# Mutations of a nanobody against a bacterial pyrophosphokinase, trial by trial

The surface covered by the binder combines an exposed loop, the neighbouring strands, and the end of the chain. It belongs to 2-amino-4-hydroxy-6-hydroxymethyldihydropteridine pyrophosphokinase from an unclassified Bacteroides, an enzyme of folate biosynthesis. The binder is a nanobody. Every structure and every outcome below is computed, not measured.

Target sequence: MHSCFICIGSNTYSEKNMELARKELQRFFPDIVFGKEVETKPLLFRKNLTPFHNQTGRFHSSQSSEEIKRTCKQIERQAGRMPEDKSKEIVKLDIDLVQYDDFILKPEDMQRPYMKG

Starting nanobody sequence: QVQLVESGGGLVQAGGSLRLSCAASGNIRDYRIIGWYRQTPGSQRELVATIGYSPGNPAGNTNYVDSVKGRFTISGDNAKNTVYLQMSSLKPEDTAVYYCNLENFNGDVVIVYNYWGQGTQVTVSS

In silico complex, binder last:
Amino acid sequence: MHSCFICIGSNTYSEKNMELARKELQRFFPDIVFGKEVETKPLLFRKNLTPFHNQTGRFHSSQSSEEIKRTCKQIERQAGRMPEDKSKEIVKLDIDLVQYDDFILKPEDMQRPYMKG
Amino acid sequence: QVQLVESGGGLVQAGGSLRLSCAASGNIRDYRIIGWYRQTPGSQRELVATIGYSPGNPAGNTNYVDSVKGRFTISGDNAKNTVYLQMSSLKPEDTAVYYCNLENFNGDVVIVYNYWGQGTQVTVSS
Repeated sequence: MHSCFICIGSNTYSEKNMELARKELQRFFPDIVFGKEVETKPLLFRKNLTPFHNQTGRFHSSQSSEEIKRTCKQIERQAGRMPEDKSKEIVKLDIDLVQYDDFILKPEDMQRPYMKG
Repeated sequence: QVQLVESGGGLVQAGGSLRLSCAASGNIRDYRIIGWYRQTPGSQRELVATIGYSPGNPAGNTNYVDSVKGRFTISGDNAKNTVYLQMSSLKPEDTAVYYCNLENFNGDVVIVYNYWGQGTQVTVSS
């Protein structure tokens, strides 16, 4: 019943982790339409300059935004996030719910070049 | 500009079947979601079924609300720009105005152009 908009990103094992994300997101959100996958320069990173792979997705769900966020976090964990990854600027997989109906949940994500069309 | 025209509504006895059609014309994009919604008086429109298309998945990915799973099937004929809702084992609580919705996307699915049909009445008598 709610229109959902997500952003997917990975700078580590990105072919594997983006495929994992697409497969799992389609399983949980069966009508998902993915945008084109793009390679981008890391935003504000200094230690790890490996390019990101980014992809967007749109789907509908009767779930709350909190339930959807929990599912996104579950999928992120499947990519094997480690405690030290953040300090090393390793992003195996990030999945963010950036818009839920008219509510913009992640304004900074919406400002990135690949999010502006 | 896109226009959506629903058809196939009517009166049917409980347990019966109907097939709704949503014919789309105009600028229909490769990245899109088409949905069937329904509304009863005094309630908000509720999603019934969706089908999502992209160049990598031209056959479409479908989703259903739990109350219609196993009874309703959404499908498409891209050559005719038409989406169908096959409704079987109809119940009196399926009585509603059924609306077609199209969300057209650009290739990164960031920009959304949203269109609605006029609606078609479905009435299921007990």

Numbering is sequential along each chain. In the starting model, the target's loop from Pro30 to Glu37 lies beside the strand from Gln55 to His60, with Phe5 and the segment from Tyr114 to Gly117 close by. The binder's CDR3 makes most of the contacts: its Phe105 rests on target Val33 and Arg58, and its Val109 on Gly35, Thr56, Gly57 and Arg58. Ile33 in CDR1 and Thr50 in CDR2 add contacts at Val33, His60 and Asp31. Each trial is compared with the incumbent, the best design so far.

## 1. I33L and G52Y

Consider I33L with G52Y, a pair that tends to worsen predicted binding; the incumbent stays. In the incumbent, binder Ile33 packs against target Val33 and His60, while Gly52 only grazes Asp31 and Val33. The variant is modelled in a different pose, where Leu33 lies loosely near Arg77 and Tyr52 hydrogen-bonds to Gln74 and covers Arg77 and Gln78. The likely problem is that the new contacts do not make up for the original site, though neither mutation can be blamed alone.

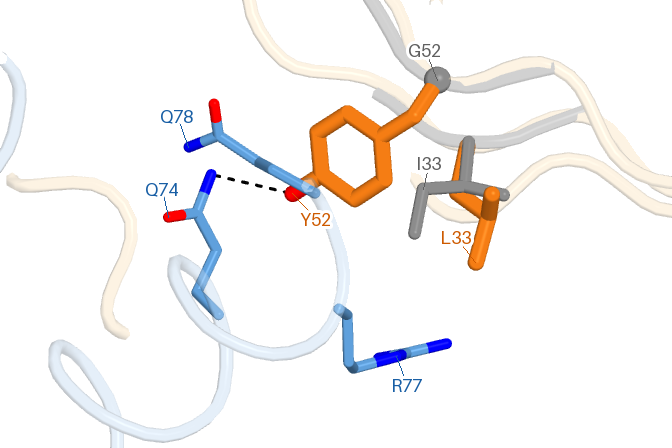
Close-up of G52Y and I33L, the old binder laid onto the new pose, with old side chains gray, new ones orange, and target residues Gln74, Arg77 and Gln78 blue. Only one of the repeated predictions is pictured each time, with dashes for its possible hydrogen bonds; some don't hold up in repeat predictions, and the text doesn't count them.

## 2. V109T and V112A

If the binder is given V109T and V112A, it will likely bind the target far worse, so the incumbent is kept. Val109, in CDR3, packs against target Gly35, Thr56, Gly57 and Arg58, and its backbone hydrogen-bonds to Arg58. Thr109 loses that bond and keeps only loose contacts. Ala112 likewise loosens its hold on Arg58, and binder Asp108 gives up its contacts with Thr56 and Gly117. A plausible reason is that threonine is more polar than valine and alanine is smaller.

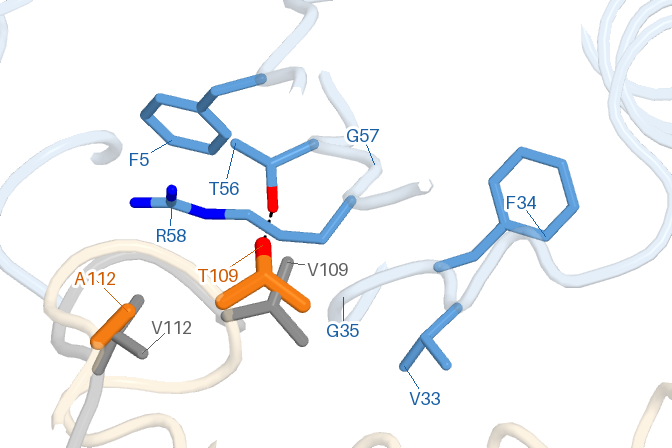
Close-up of V109T and V112A, with target residues including Phe5, Val33, Gly35, Thr56 and Arg58.

## 3. F105K

Computed for F105K: much weaker binding to the target. The incumbent is unchanged. Phe105 lies in CDR3 against target Val33 and Arg58. With lysine there, the prediction settles on no reliable placement, so new contacts cannot be read. The mutation stands alone, which makes the result easier to assign: it probably reflects the loss of an aromatic ring and the arrival of a positive charge near Arg58, itself positive.

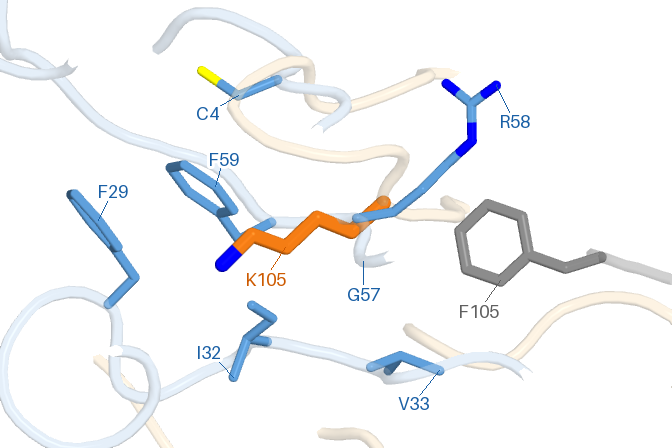
Close-up of F105K, the variant laid onto the earlier design's pose, with target residues including Val33, Arg58 and Phe59.

## 4. G107D

Consider G107D, which tends to improve predicted binding; the variant becomes the incumbent. Position 107 sits in CDR3, where its backbone pairs with the backbone of target Lys36, and that bond survives the mutation. Elsewhere, binder Ile33 now reaches Arg58 and Asn61 hydrogen-bonds to the backbone of Ile32, while Tyr31 leaves Val33 and Asp108 leaves Gly117. The added negative charge probably suits the neighbourhood of positively charged Lys36, although no direct side-chain contact is modelled.

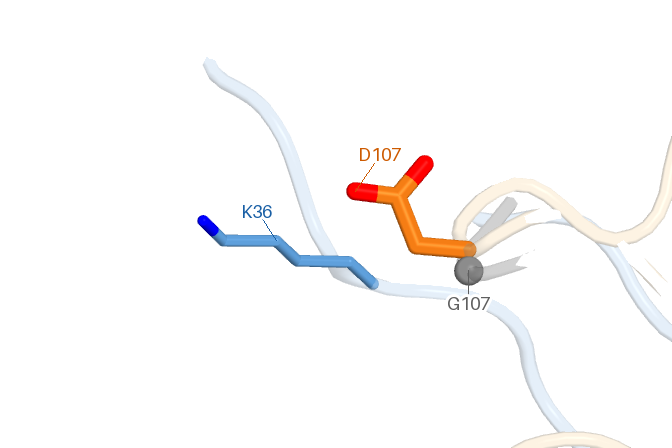
Close-up of G107D beside target residue Lys36.

## 5. E103D and V110F

If the binder is given E103D and V110F, it will likely bind the target worse, and the incumbent stays. Glu103 hydrogen-bonds to target His60; Asp103 merely comes near it, perhaps because its side chain is shorter. Phe110 keeps Val110's packing on Phe5 and its backbone bond to Arg58, and adds contact with the target's Met110. Asn61 loses its bond to the backbone of Ile32. The two mutations are not separated here.

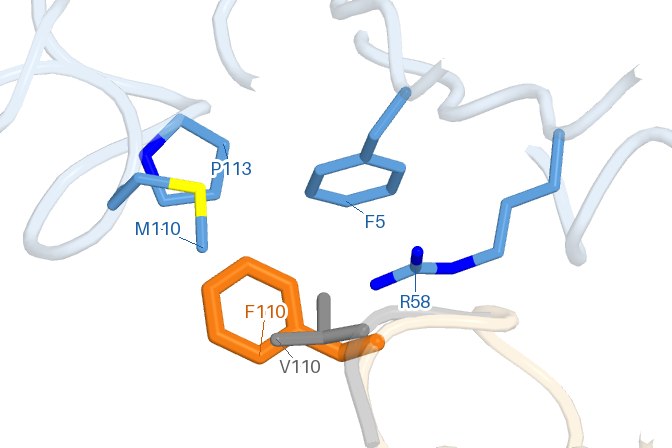
Close-up of V110F, with target residues Phe5, Arg58, Met110 and Pro113.

## 6. F105Y and V110K

Computed for F105Y with V110K: much weaker binding to the target. The incumbent remains. Phe105 covers target Val33 and Arg58, and Val110 packs on Phe5 while its backbone bonds to Arg58. The variant has no dependable modelled placement, so neither new side chain can be assigned a contact. Lysine's charge probably fits poorly where valine met the nonpolar ring of Phe5, but the share due to tyrosine is unknown.

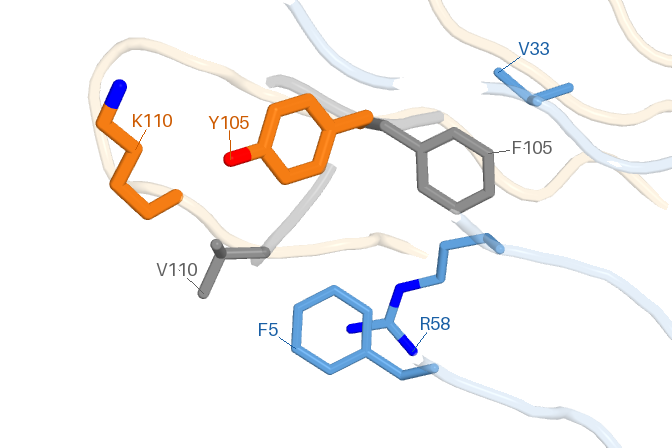
Close-up of V110K and F105Y, the variant laid onto the earlier design's pose, with target residues Phe5, Val33 and Arg58.

## 7. S54G and G56Y

Consider S54G with G56Y, which together tend to improve predicted binding; the pair is carried forward into a new incumbent. Both positions are in CDR2. Ser54 lies only loosely near target Val33 and Phe34, and Gly54 stays near Val33. Gly56 has no lasting contact, whereas Tyr56 packs against Arg22, Phe34 and Gln55 and hydrogen-bonds to Gln55. Asn61 loses its contacts with Gln26, Asp31 and Ile32. Tyrosine's large, aromatic and polar side chain plausibly supplies the gain, though the pair was not split.

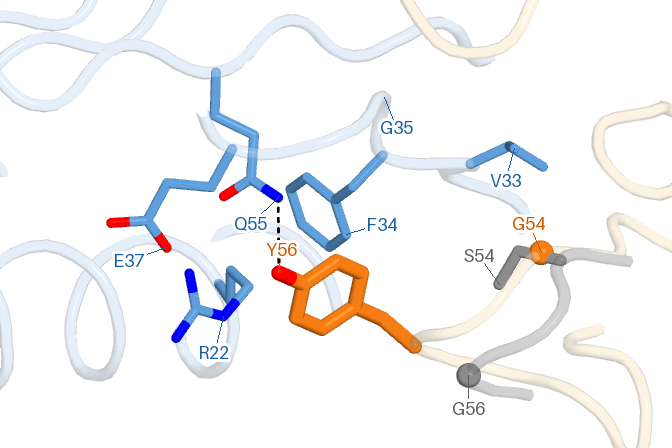
Close-up of G56Y and S54G, with target residues including Arg22, Val33, Phe34 and Gln55.

## 8. G52L and I111L

If the binder is given G52L and I111L, it will likely bind the target far worse; the incumbent holds. Gly52 has slight contact with target Asp31 and Val33, and Ile111 in CDR3 has none that lasts. The variant's placement is too uncertain to show what either leucine does. The contacts therefore do not explain the size of the loss.

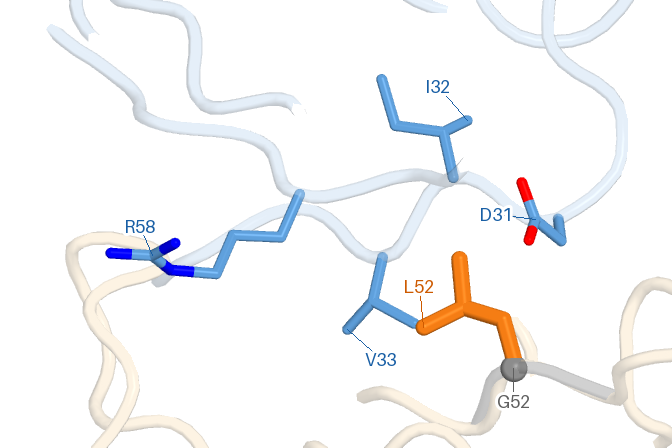
Close-up of G52L, the variant laid onto the earlier design's pose, with target residues Asp31, Ile32, Val33 and Arg58.

## 9. Y56E and V109N

Computed for Y56E with V109N: much weaker binding to the target. The incumbent stays. Tyr56 covers target Arg22, Phe34 and Gln55, and Val109 fills its place against Gly35, Thr56, Gly57 and Arg58. No trustworthy placement emerges for the variant. Together the mutations remove an aromatic ring and a nonpolar side chain, a likely cause that cannot be divided between them.

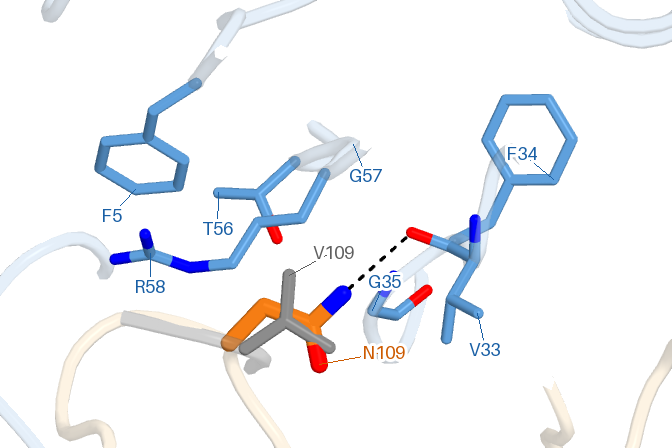
Close-up of V109N, with target residues including Val33, Gly35, Thr56 and Arg58.

## 10. N57W and D107H

Consider N57W with D107H, which tends to worsen predicted binding by a wide margin; the incumbent is retained. Asn57, in CDR2, hydrogen-bonds to the backbone of target Ile32. Trp57 gives up that bond and packs on Gln26 and Phe34 instead. His107 keeps the backbone pairing with Lys36 and also packs on it, but lacks aspartate's negative charge, which may matter beside a lysine. With several contacts gained, the model does not explain so large a loss.

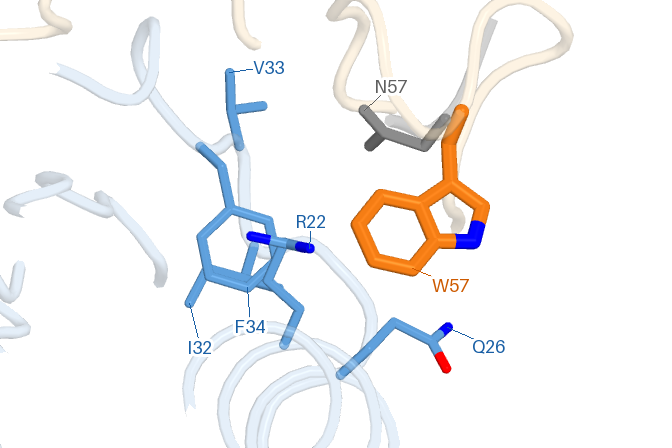
Close-up of N57W, with target residues Arg22, Gln26, Ile32, Val33 and Phe34.

## 11. T50V and V110L

If the binder is given T50V and V110L, it will likely bind the target far worse, leaving the incumbent in place. Thr50 hydrogen-bonds to target Asp31; Val50 still packs there but has no polar side-chain group to keep the bond. Leu110 actually touches more of the target, adding Met110 and Lys116 to Phe5 and Met115. Meanwhile Glu103 loses its bond to His60, and Tyr31 and Phe105 both leave Val33. The lost polar contacts are a plausible reason, but the mutations came together.

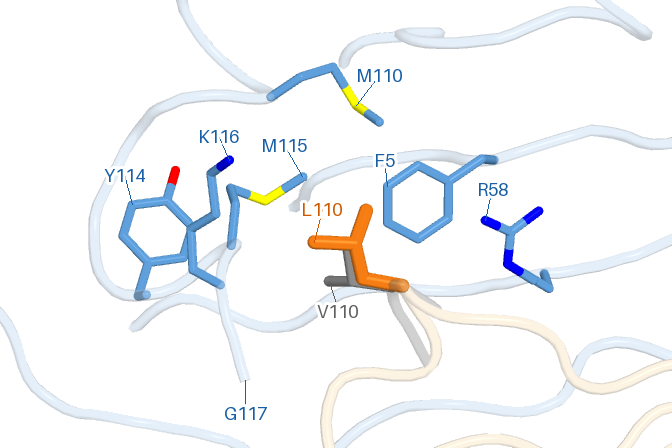
Close-up of V110L, with target residues including Phe5, Arg58, Met110, Met115 and Lys116.

## 12. I33L and D107A

Computed for I33L with D107A: weaker binding to the target. The incumbent continues. Ile33 packs on target Val33 and His60; Leu33 shifts to Asp31, Val33 and Arg58. Ala107 preserves the backbone bond to Lys36, but Glu103 loses its bond to His60. Alanine also removes the negative charge near Lys36, which may contribute, though leucine's part cannot be excluded.

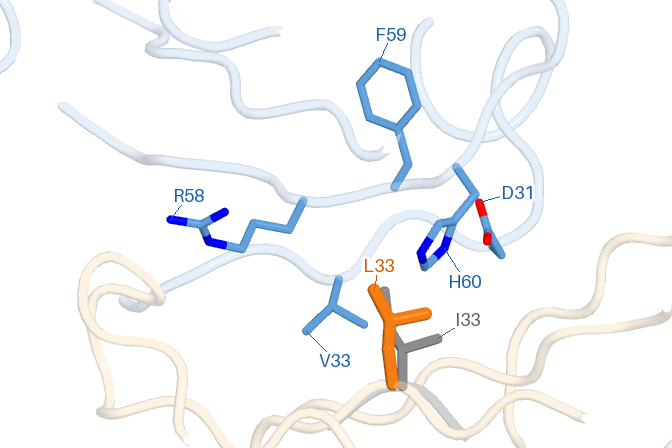
Close-up of I33L, with target residues Asp31, Val33, Arg58, Phe59 and His60.

## 13. F105I and V110S

Consider F105I with V110S, which tends to worsen predicted binding severely; the incumbent is not replaced. Phe105 packs on target Val33 and Arg58, while Ile105 has only faint contact with Arg58. Ser110 keeps Phe5 and the backbone bond to Arg58, and its side chain bonds to the backbone of Met115. Asp108 gains contacts at Met115 and Lys116, but Tyr56 loses its bond to Gln55. Isoleucine's lack of an aromatic ring probably matters, with serine's share unresolved.

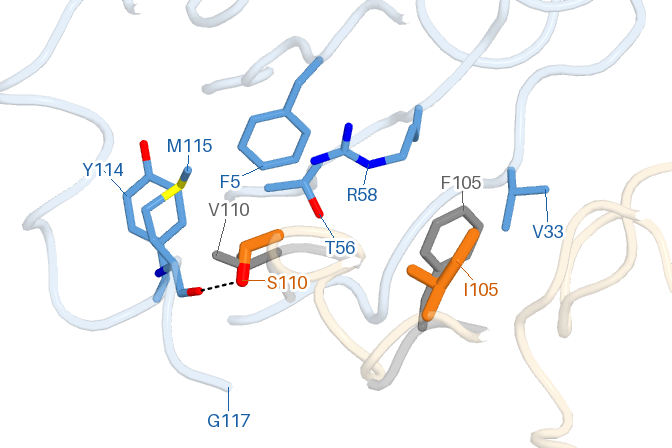
Close-up of V110S and F105I, with target residues including Phe5, Val33, Arg58 and Met115.

## 14. G52T and N57G

If the binder is given G52T and N57G, it will likely bind the target far worse, and the incumbent stands. Thr52 improves on glycine's slight contact: it packs against target Asp31 and Val33 and its side chain bonds to the backbone of Asp31. Gly57, however, has no side chain with which to replace asparagine's bond to the backbone of Ile32. Tyr56 also loses its bond to Gln55, and Asn63 its bond to the backbone of His60. These losses may outweigh the gain.

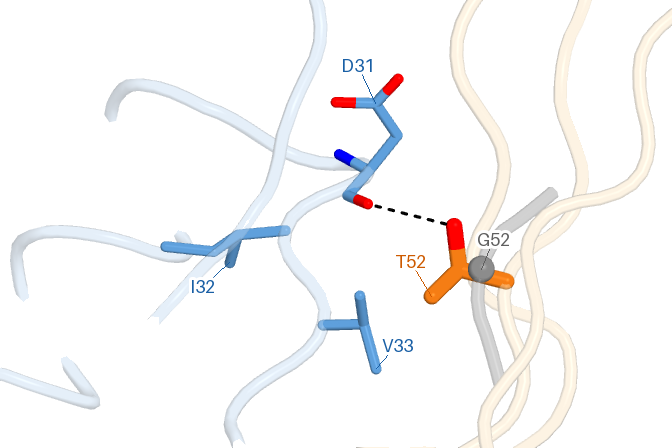
Close-up of G52T, with target residues Asp31, Ile32 and Val33.

## 15. Y56D and V109S

Computed for Y56D with V109S: much weaker binding to the target. The incumbent is kept. Asp56 replaces tyrosine's contacts with target Arg22, Phe34 and Gln55 by nothing lasting. Ser109 retains the backbone bond to Arg58 and gains one to Thr56, but no longer packs on Gly35 or Gly57. Asn61 picks up contacts with Gln26, Asp31 and Ile32. The smaller side chains probably leave too little packing, whichever mutation costs more.

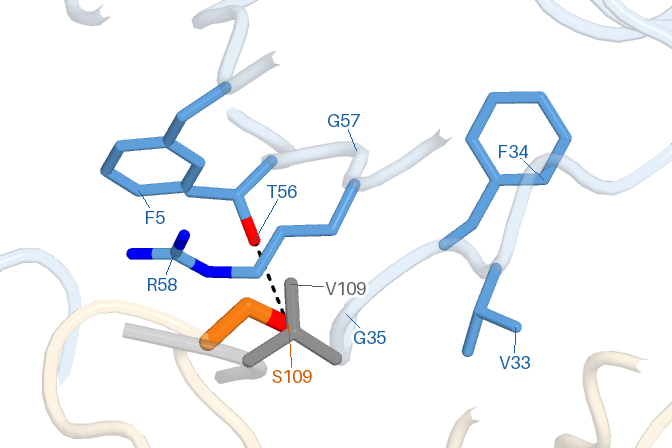
Close-up of V109S, with target residues including Val33, Gly35, Thr56, Gly57 and Arg58.

## 16. Y53I

Consider Y53I, which tends to leave predicted binding alone; the incumbent keeps tyrosine. Position 53, in CDR2, lies at the fringe of the interface. Tyrosine and isoleucine each make only slight contact with target Val33, so the side chain probably has little to contribute here.

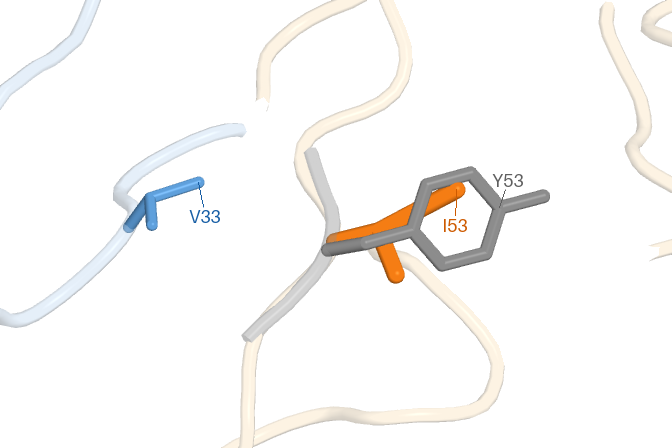
Close-up of Y53I beside target residue Val33.

## 17. Y53I and D108N

If the binder is given Y53I and D108N, it will likely bind the target better, and the pair enters a new incumbent. Ile53 again only skims target Val33. Asn108 keeps the backbone bond to Thr56, and its side chain adds bonds to the backbone of Tyr114 and Lys116. Since Y53I alone changes little, the gain points to D108N, perhaps because asparagine is polar without carrying a charge.

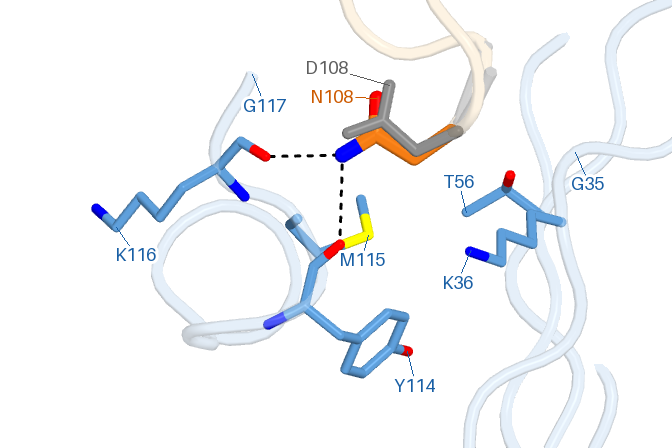
Close-up of D108N, with target residues including Lys36, Thr56, Tyr114, Met115 and Lys116.

## 18. V109D and V112T

Computed for V109D with V112T: much weaker binding to the target. The incumbent survives. Asp109 keeps the backbone bond to target Arg58 but exchanges valine's packing for contact with Gly117. Thr112 still packs on Arg58. Asp107 loses its backbone bond to Lys36, and Leu47 its contact with His60. A charged side chain probably suits valine's largely nonpolar role poorly, though threonine changed alongside it.

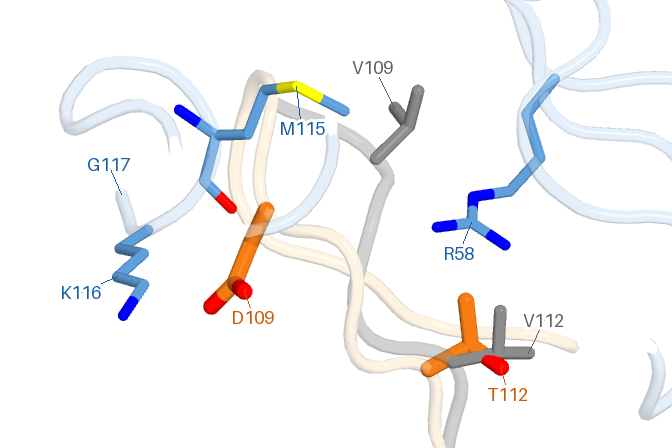
Close-up of V109D and V112T, the old binder laid onto the new pose, with target residues Arg58, Met115, Lys116 and Gly117.

## The best design

The best design is the incumbent from trial 17, which carries Y53I, S54G, G56Y, G107D and D108N. It is predicted to bind far better than the starting nanobody, but whether it binds in reality is unknown.

Final nanobody sequence: QVQLVESGGGLVQAGGSLRLSCAASGNIRDYRIIGWYRQTPGSQRELVATIGIGPYNPAGNTNYVDSVKGRFTISGDNAKNTVYLQMSSLKPEDTAVYYCNLENFNDNVVIVYNYWGQGTQVTVSS

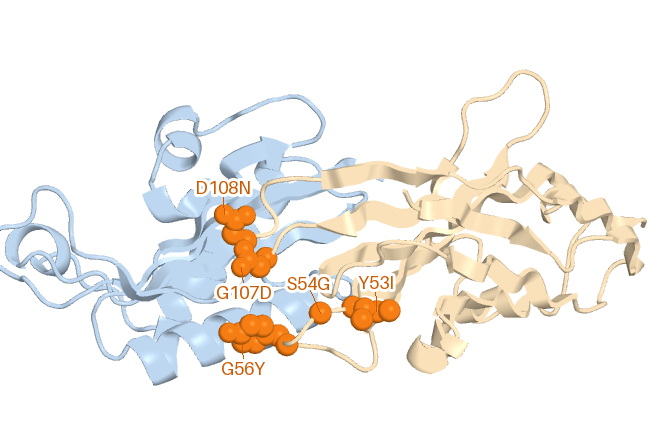
The whole final complex, target pale blue and binder pale orange, with the side chains that differ from the start shown as orange spheres.

## What this target wants from a binder

The predictions favor a nonpolar, aromatic CDR3 core. Phenylalanine at 105 meets target Val33 and Arg58, and lysine there is costly by itself; tyrosine and isoleucine also lose, but only in pairs. Valine at 109 is the best choice seen against Gly35, Thr56, Gly57 and Arg58: threonine, asparagine, serine and aspartate all fare far worse, each with a partner mutation. Valine at 110 likewise outlasts phenylalanine, lysine, leucine and serine, with the same caution.

Around that core, the predictions favor selective polarity. Aspartate at 107 suits the surroundings of Lys36, asparagine at 108 reaches the backbone of Tyr114 and Lys116, and tyrosine at 56 joins Arg22, Phe34 and Gln55. Keeping Thr50, Asn57 and Glu103 preserves hydrogen bonds to Asp31, Ile32 and His60, though their replacements were never tested alone. Isoleucine at 33 and glycine at 52 are also best left in place, on similarly paired evidence. Position 53 appears tolerant. Above all, an added contact is no guarantee of a gain: several variants acquire new ones and are still predicted to bind worse.